# Fitting an antibody to a helical face of dihydroneopterin aldolase

Leucines and carboxylates ask different things of a binding partner. Nonpolar side chains favor burial, while charged groups give up their water at a cost unless something polar replaces it. This site on dihydroneopterin aldolase from Azospirillum mixes the two along neighbouring helices, so an antibody Fv has to accommodate both within one footprint.

Target sequence: MDTPSSSPYGTYVIAVRGFVAPFEIGVYAHEHGRRQRLRIDLRLTVRRTAPRFTDDVATVLSYEGLVAALETLSEGPHIQLLESLADRIGDLCLSDPRVVEAEVSIEKPHVFPQIDAAGVTIAYRR

Starting heavy and light variable domains: VH: EVQLVESGGGLVQPGGSLRLSCAASGFTFRHRGMNWVRQAPGKGLEWVGQINDLFLSFTTHYAESVKGRFTISRDDSKNSLYLQMNSLKTEDTAVYYCARLLNFIMLFDYWGQGTTVTVSS VL: DIVMTQTPLSLSVTPGQPASISCKSSQSVQAYYSGTYLNWVLQKPGQSPQRLIYEVSNRASGVPDRFSGSGSGTDFTLKISRVEAEDVGVYYCMQLYDLYTFGQGTKLEIK

The two are predicted to dock like this:
């Protein structure tokens, strides 16, 4: 290629909000072999590869694919920490080379009567 | 239950072509990356290539030894994975396995039974 | 390509005795934020390959606890605490960090 490919065209954000699924999660023995509902919110900053979008689904990051990946993750083996689950989601998001940042928020709803939820939010950068 | 069943192996002359199939069942096919792995007679396992899931836009990658000669494709409406092998060489003689990727922990969690390709005059 | 080197290539073990297999990668197979993508795969005689250990030390579903994995950096080990007759076969390490490559395999036999 005579001209180097460049992506100086900025970024856009893909968001998945309110994903809820049962996960095998937690550090205590009684948490193994059972699933707990988690709420996951993702915000992915994605590099634009052209100056304009061309109304072609193949040129953008797939929302369906991302939700399906989260569903597959929920069916996976037990993970002890929310931070560890977030790390895996972060690496999953960054597996697409166009993704430059992924903000992962994971919450356990209603873990204590005094709060609505407890959780972590972690930003993963390339 | 997850099942992967390869087919299409056989005897072919050097320079010939062959298409392998892998029929998948028991999971949502488009949501999983799929791989081909081969094993030459009396030898170890060698990765051939992959086709990614819907999240990664079904992109493909190949081992250097087959790049330009082999093409991986999938038909998600038929739950089928394919390997088109062109310009076959005697060193392509092997049992060919399909394997499913669980990409968030990077594990080939299910393997097919294999199909045998023999490239010989 | 990341080269995976196994030792020994063949191992003959008395039933009930331990076995140990070494795997060395030519470079790090650590993901950015999460685990090390080093797996062990078993191929029993006449069978297709099957999962054994993922991410260095985690047993795949249905794998007995006599199998354990360990390691860090580029040096990894699979151990079987008490070898049983059903453990015969070829053990492969593999990396899944950058494309995928297998070690040469270690054939385990019973004396």
């Amino acid at each position: 290629m005579d001209t180097p490919s460049s992506s100086p065209y900025g970024t856009y954000v893909i968001a998945v909000r309110g994903f809820v699924a049962p996960f095998e999660i937690g550090v205590y023995a009684h948490e193994h072999g059972r699933r707990q509902r988690l709420r996951i919110d993702l915000r992915l900053t994605v590099r634009r590869t052209a100056p304009r979008f061309t109304d072609d689904v193949a040129t953008v990051l797939s929302y369906e694919g991302l939700v399906a990946a989260l569903e597959t993750l929920s069916e996976g083996p037990h993970i002890q920490l929310l931070e560890s689950l977030a790390d895996r989601i972060g690496d999953l998001c960054l597996s697409d080379p166009r993704v430059v940042e992924a903000e992962v928020s994971i919450e356990k709803p209603h873990v204590f009567p005094q709060i609505d939820a407890a959780g972590v939010t972690i930003a993963y950068r390339r | 239950e997850v099942q992967l069943v390869e087919s299409g192996g056989g005897l072919v002359q050097p320079g010939g072509s062959l298409r392998l199939s892998c029929a998948a069942s028991g999971f949502t096919f488009r949501h999983r990356g799929m791989n081909w792995v081969r094993q030459a007679p009396g030898k170890g396992l060698e990765w051939v290539g992959q086709i990614n899931d819907l999240f990664l836009s079904f992109t493909t990658h190949y081992a250097e030894s087959v790049k330009g000669r082999f093409t991986i494709s999938r038909d998600d409406s038929k739950n089928s994975l394919y390997l088109q092998m062109n310009s076959l060489k005697t060193e392509d003689t092997a049992v060919y396995y399909c394997a499913r990727l669980l990409n968030f922990i990077m594990l080939f969690d299910y393997w097919g039974q294999g199909t045998t390709v023999t490239v010989s005059s | 390509d990341i080269v995976m080197t196994q030792t020994p290539l063949s191992l003959s073990v008395t039933p009930g005795q331990p076995a140990s297999i070494s795997c060395k990668s030519s470079q790090s197979v650590q993901a950015y934020y999460s685990g090390t993508y080093l797996n062990w795969v078993l191929q029993k005689p006449g069978q297709s390959p099957q999962r054994l250990i993922y991410e260095v030390s985690n047993r795949a579903s249905g794998v007995p606890d006599r199998f354990s994995g360990s390691g860090s950096g580029t040096d990894f080990t699979l151990k079987i605490s008490r070898v049983e007759a059903e453990d015969v076969g070829v053990y492969y390490c593999m990396q899944l960090y950058d494309l995928y490559t297998f070690g040469q395999g270690t054939k385990l036999e019973i004396k």

The structures and all effects on binding described here are computed predictions, not measurements. Residues are numbered sequentially along each chain rather than by an antibody convention, and antibody residues are labelled heavy or light. Each step modifies the reference, the best design so far, and its substitutions are carried forward only if the variant ranks higher.

## Step 1: heavy p.His31Phe and light p.Tyr32Trp

With heavy p.His31Phe in CDR-H1 and light p.Tyr32Trp in CDR-L1, the variant ranks lower than the starting design. In the reference, heavy His31 rests against target Ala68, and light Tyr32 grazes target Asp91. Both replacements are larger and less polar, which may suit these acidic surroundings poorly. However, the variant has no reliably predicted binding geometry, and neither substitution can be singled out.

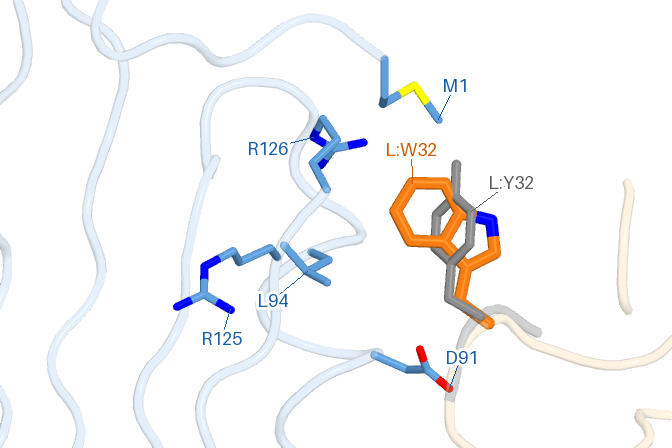
Light p.Tyr32Trp near target Asp91, Leu94, Arg125 and Arg126, with the old side chain in gray, the new one in orange and target residues in blue. Each close-up shows one of several predicted models, with close polar atoms joined by dashes; the text follows the consensus of the predictions, so the two can differ.

## Step 2: light p.Ser34Arg and p.Glu55Asn

Combining light p.Ser34Arg in CDR-L1 with light p.Glu55Asn in CDR-L2 weakens predicted binding. Light Ser34 fits against target Asp87 and Arg88 and hydrogen-bonds to target Asp91, while light Glu55 forms a salt bridge with that same Arg88. The new contacts are uncertain, but removing this arginine's counter-charge while adding a cation nearby is plausibly unfavorable.

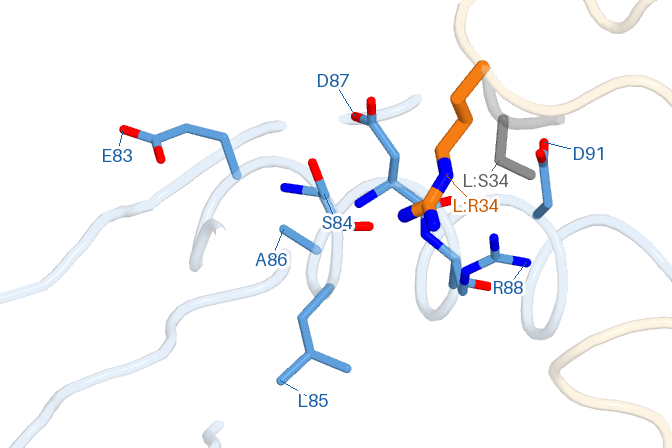
Light p.Ser34Arg, overlaid on the reference pose, beside target Asp87, Arg88 and Asp91.

## Step 3: heavy p.Arg32Asn

The modelled interface deteriorates with heavy p.Arg32Asn in CDR-H1. The arginine lies against Thr72 on a target helix. Asparagine is much shorter and may fail to reach that surface, although its placement is too uncertain to confirm this.

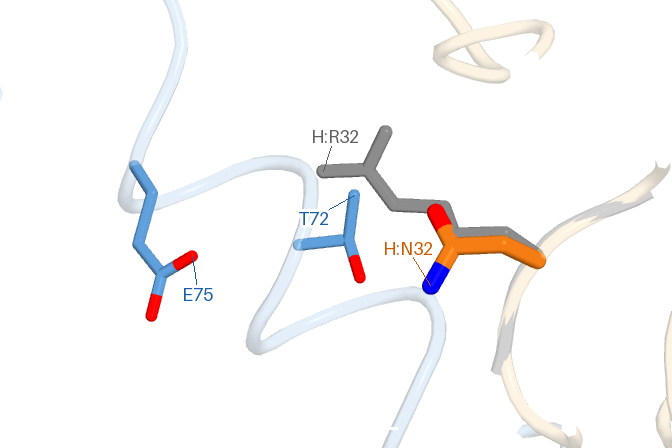
Heavy p.Arg32Asn with target Thr72 and Glu75.

## Step 4: heavy p.Leu54Ser and p.Phe104Trp

Heavy p.Leu54Ser in CDR-H2 and heavy p.Phe104Trp in CDR-H3 together rank worse. Heavy Leu54 covers target Glu64 and Gly65, and heavy Phe104 sits against target Leu73, Gly76 and Pro77. Serine offers less nonpolar surface, and tryptophan needs more room. Either could be responsible, and no dependable model of the new complex emerges.

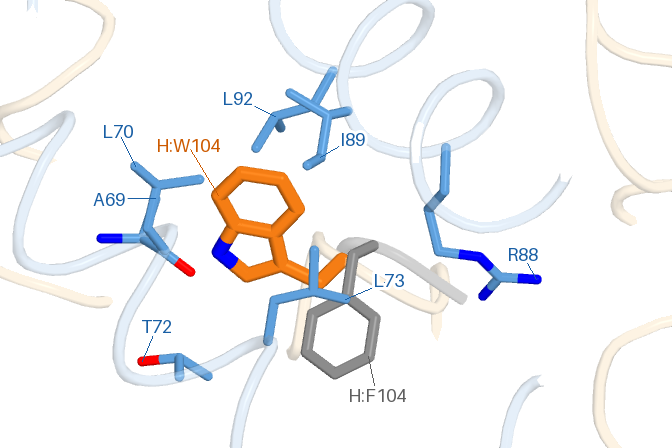
Heavy p.Phe104Trp among target Ala69, Leu73, Arg88 and Leu92.

## Step 5: light p.Ser34Asp

A variant carrying only light p.Ser34Asp is predicted to bind more weakly. The CDR-L1 serine engages target Asp91 through side-chain and backbone hydrogen bonds, with target Asp87 alongside. Where the new aspartate settles is unclear, but exchanging a hydroxyl donor for a negative charge probably invites repulsion from these carboxylates.

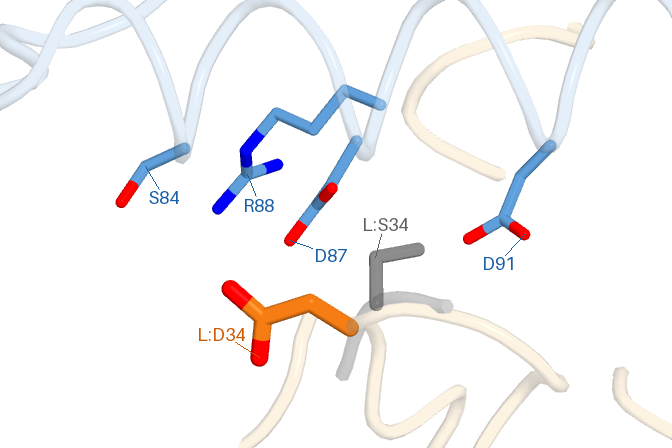
Light p.Ser34Asp beside target Ser84, Asp87, Arg88 and Asp91.

## Step 6: heavy p.Leu54Ala and light p.Ala31Asn

Pairing heavy p.Leu54Ala in CDR-H2 with light p.Ala31Asn in CDR-L1 gives a design that ranks far lower. Alanine trims the side chain that covers target Glu64 and Gly65, and asparagine adds polar bulk where light Ala31 only brushes target Asp91. The variant cannot be placed with confidence. Shortening heavy Leu54 again accompanies a loss, as in step 4, though neither step isolates it.

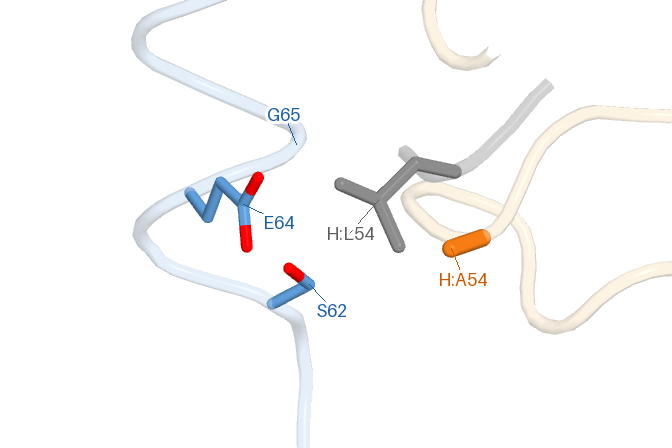
Heavy p.Leu54Ala, superimposed on the reference pose, with target Ser62, Glu64 and Gly65.

## Step 7: heavy p.Arg30Ser and p.His31Lys

The adjacent CDR-H1 substitutions heavy p.Arg30Ser and p.His31Lys rank below the reference. They remove the arginine that pairs with target Glu64 and the ring that leans on target Ala68. In effect, the positive charge moves one position along the loop. The resulting geometry is unresolved, but lysine apparently cannot make up for what is removed.

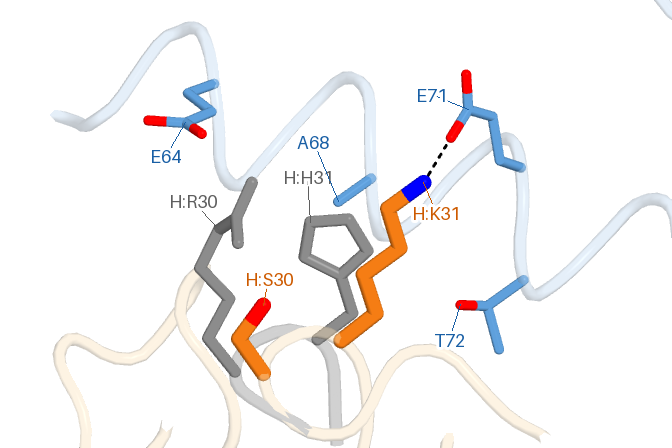
Heavy p.Arg30Ser and p.His31Lys with target Glu64, Ala68, Glu71 and Thr72.

## Step 8: heavy p.Leu56Phe

Predicted binding weakens with heavy p.Leu56Phe in CDR-H2. The leucine meets target Ser95 and Asp96, where a helix gives way to a loop. Since phenylalanine is also nonpolar, its size or flat shape is the likelier problem, though there are no trustworthy new contacts to check.

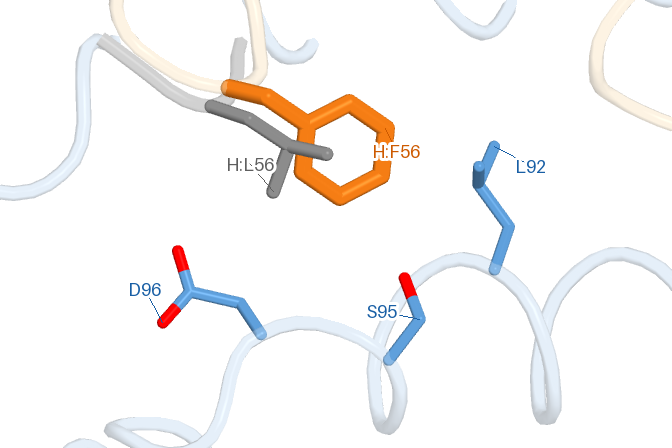
Heavy p.Leu56Phe near target Leu92, Ser95 and Asp96.

## Step 9: heavy p.Phe55Ser

Next door in CDR-H2, heavy p.Phe55Ser makes the modelled interface deteriorate sharply. The phenyl ring nestles among target Leu61, Gly65, Leu66 and Leu92, a hydrophobic patch spanning both helices. With serine, the prediction finds no convincing arrangement. A small polar group would presumably leave the patch unfilled and forfeit the benefit of burying it.

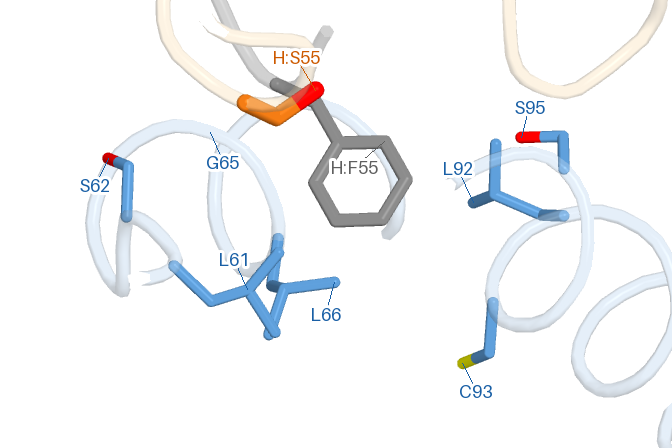
Heavy p.Phe55Ser among target Leu61, Gly65, Leu66 and Leu92.

## Step 10: heavy p.Arg32Tyr

Heavy p.Arg32Tyr in CDR-H1 ranks higher and becomes the reference. The tyrosine only skims target Thr72, which arginine contacts more fully, so the local contacts do not explain the gain. Elsewhere, heavy Leu54 picks up target Ser62 and heavy Ser57 hydrogen-bonds to target Arg98, while heavy Ile105 loses touch with target Pro77. The benefit may come from a small change in how the whole Fv sits.

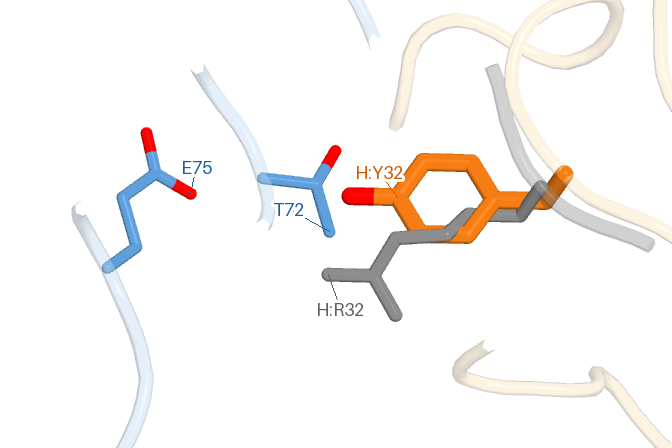
Heavy p.Arg32Tyr with target Thr72 and Glu75.

## Step 11: heavy p.Asn103Lys and light p.Tyr32Pro

With heavy p.Asn103Lys in CDR-H3 and light p.Tyr32Pro in CDR-L1, the modelled interface improves, and both are kept. Heavy Asn103 hardly reaches target Leu92, whereas lysine lies against it, probably helped by its long methylene chain. Light Pro32 retains the tyrosine's glancing contact with target Asp91, drops the one with target Arg126, and may stiffen its loop.

Heavy Ile105 also regains target Pro77. In exchange, heavy His31 loses a hydrogen bond to target Glu64, and light Ser34 eases away from target Asp87. The credit belongs to the two substitutions jointly.

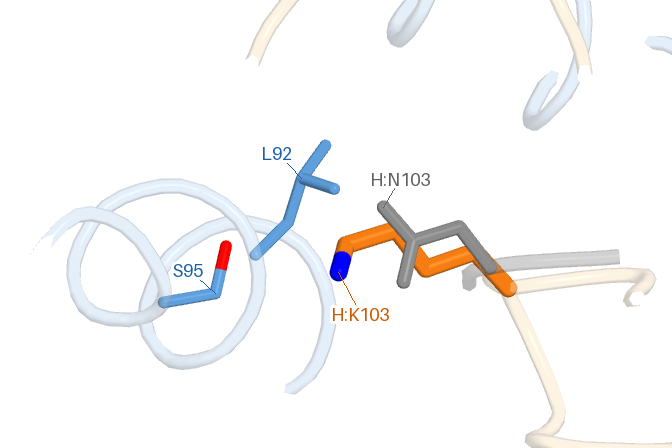
Heavy p.Asn103Lys beside target Leu92 and Ser95.

## Step 12: heavy p.Leu54Gly and p.Lys103Trp

The design with heavy p.Leu54Gly in CDR-H2 and heavy p.Lys103Trp in CDR-H3 is predicted to bind much more weakly. Glycine removes the side chain over target Glu64 and Gly65 and makes the backbone more flexible. Tryptophan puts a rigid ring system where lysine meets target Leu92. Lost packing and crowding are both plausible causes, but the complex is too uncertain to tell.

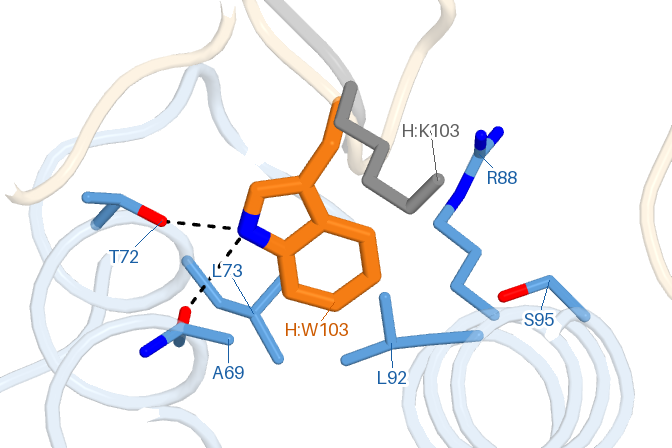
Heavy p.Lys103Trp with target Leu73, Arg88, Leu92 and Ser95.

## Step 13: light p.Glu55Asp

Light p.Glu55Asp in CDR-L2 ranks better and is carried forward. The side chain is one methylene shorter yet keeps its salt bridge with target Arg88, which may let CDR-H3 settle differently. Heavy Arg100 gains a salt bridge with target Glu75, and heavy Ile105 comes to rest on target Arg88.

There are apparent costs as well. Heavy Asp109 approaches the like-charged target Glu75, and heavy Phe104 gives up its contact with target Pro77 and a backbone hydrogen bond to target Arg88.

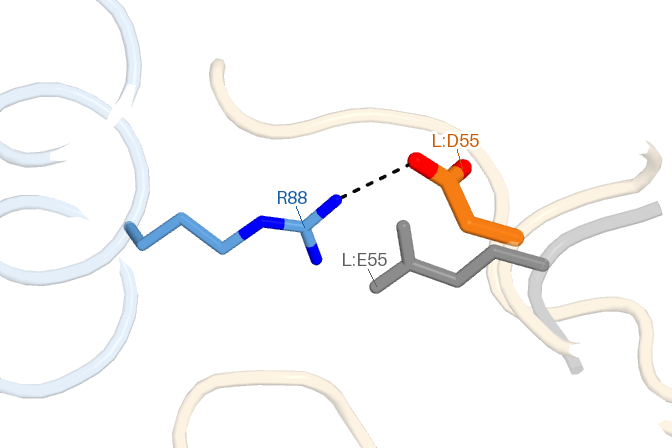
Light p.Glu55Asp with target Arg88.

## Step 14: heavy p.Arg30Glu and p.Tyr32Trp

Introducing heavy p.Arg30Glu and p.Tyr32Trp into CDR-H1 leaves the design ranked far worse. In the current reference, heavy Arg30 pairs with target Glu64, and heavy Tyr32 now lies against target Thr72 and hydrogen-bonds to target Glu75. Reversing the charge probably turns attraction into repulsion, while tryptophan adds bulk and lacks the hydroxyl. The variant has no reliable placement, and the two effects cannot be separated.

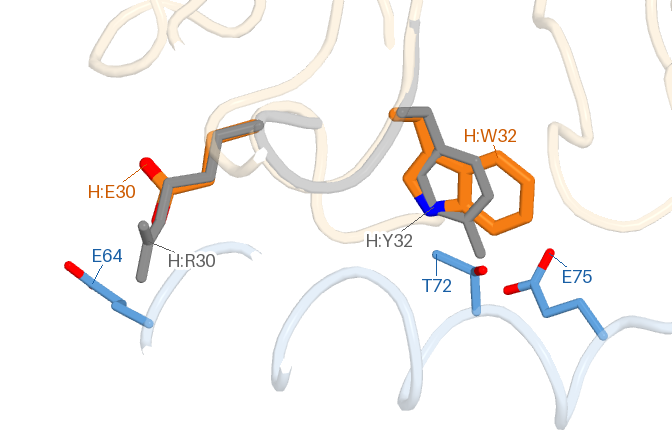
Heavy p.Arg30Glu and p.Tyr32Trp, overlaid on the reference pose, with target Glu64, Thr72 and Glu75.

## Step 15: light p.Tyr33Phe

Light p.Tyr33Phe in CDR-L1 ranks lower. The ring still contacts target Asp87, Asp91, Leu94 and Tyr124, and the backbone hydrogen bond to Asp91 survives. What disappears with the hydroxyl is a hydrogen bond to the backbone of target Arg125, suggesting that this bond helps position the loop. Light Pro32 and Ser34 also lose their packing against target Asp91, as does heavy Leu56 against target Ser95.

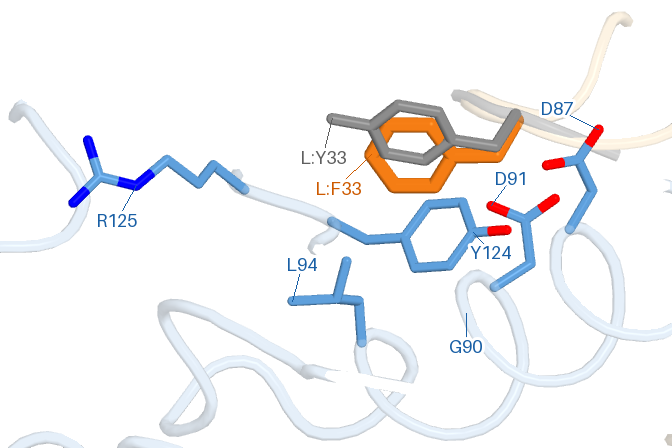
Light p.Tyr33Phe among target Asp87, Asp91, Leu94, Tyr124 and Arg125.

## Step 16: heavy p.Phe55Lys

Predicted binding is far weaker after heavy p.Phe55Lys in CDR-H2. By now the phenylalanine touches target Cys93 and Asp96 as well as Leu61, Gly65, Leu66 and Leu92. Lysine's contacts cannot be assigned, but burying its charge among leucines should be costly. Together with step 9, this suggests that the patch needs nonpolar bulk.

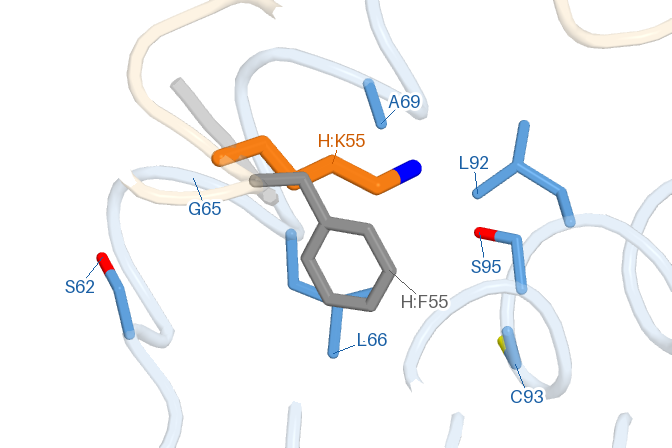
Heavy p.Phe55Lys, superimposed on the reference pose, near target Gly65, Leu66, Leu92 and Cys93.

## Step 17: heavy p.Ile105His

With heavy p.Ile105His in CDR-H3, the modelled interface deteriorates greatly. Isoleucine spans target Pro77 and Arg88, whereas histidine touches target Gly76 and Pro77 and leaves Arg88. Heavy Arg100 loses its salt bridge to target Glu75, and target Ser95 loses its packing with heavy Leu56 and its hydrogen bond with heavy Lys103. Heavy His31 gains a hydrogen bond to target Glu64, evidently too little to compensate. The branched aliphatic side chain may help seat the rest of the interface.

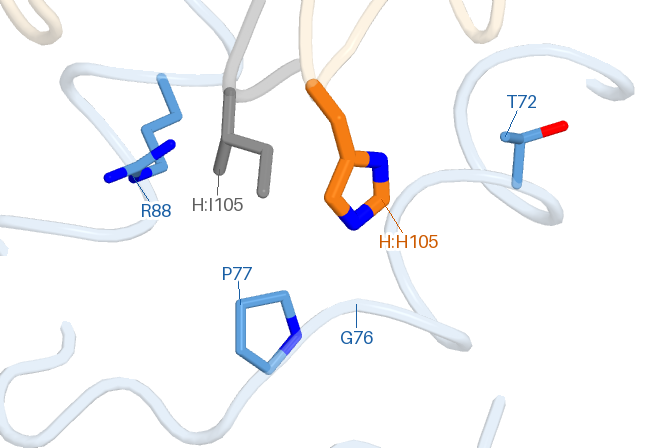
Heavy p.Ile105His with target Thr72, Gly76, Pro77 and Arg88.

## The resulting design

The best design overall is the reference from step 13, which ranks far higher than the start and has a confidently predicted interface. It carries heavy p.Arg32Tyr and p.Asn103Lys, plus light p.Tyr32Pro and p.Glu55Asp.

Final sequences: VH: EVQLVESGGGLVQPGGSLRLSCAASGFTFRHYGMNWVRQAPGKGLEWVGQINDLFLSFTTHYAESVKGRFTISRDDSKNSLYLQMNSLKTEDTAVYYCARLLKFIMLFDYWGQGTTVTVSS VL: DIVMTQTPLSLSVTPGQPASISCKSSQSVQAPYSGTYLNWVLQKPGQSPQRLIYDVSNRASGVPDRFSGSGSGTDFTLKISRVEAEDVGVYYCMQLYDLYTFGQGTKLEIK

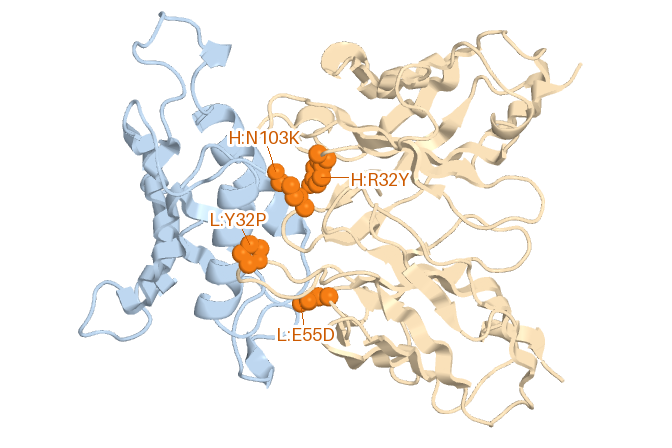
The whole final complex, with the target in pale blue, the antibody in pale orange and side chains that differ from the start as orange spheres.

## What this target wants from a binder

The predictions favor a nonpolar core: heavy Phe55 in the target's leucine patch, and heavy Ile105 across target Pro77 and Arg88. Leucine is preferred to phenylalanine at heavy 56. Heavy Leu54 and Phe104 also look worth keeping, although that evidence comes only from paired substitutions.

Around this core, they favor matched polar partners: heavy Arg30 for target Glu64, heavy Tyr32 and Arg100 for target Glu75, and the short carboxylate of light Asp55 for target Arg88. Hydroxyls suit light Tyr33, which reaches the backbone of target Arg125, and light Ser34, which meets target Asp91. Heavy Lys103 and light Pro32 are favored as a pair.

The predictions argue against polar or charged replacements at heavy 55 and 105, an acid facing the target's carboxylates, and removing the hydroxyl of light Tyr33. Extra bulk also deserves caution, since every variant that introduces tryptophan ranks lower, albeit always alongside another substitution.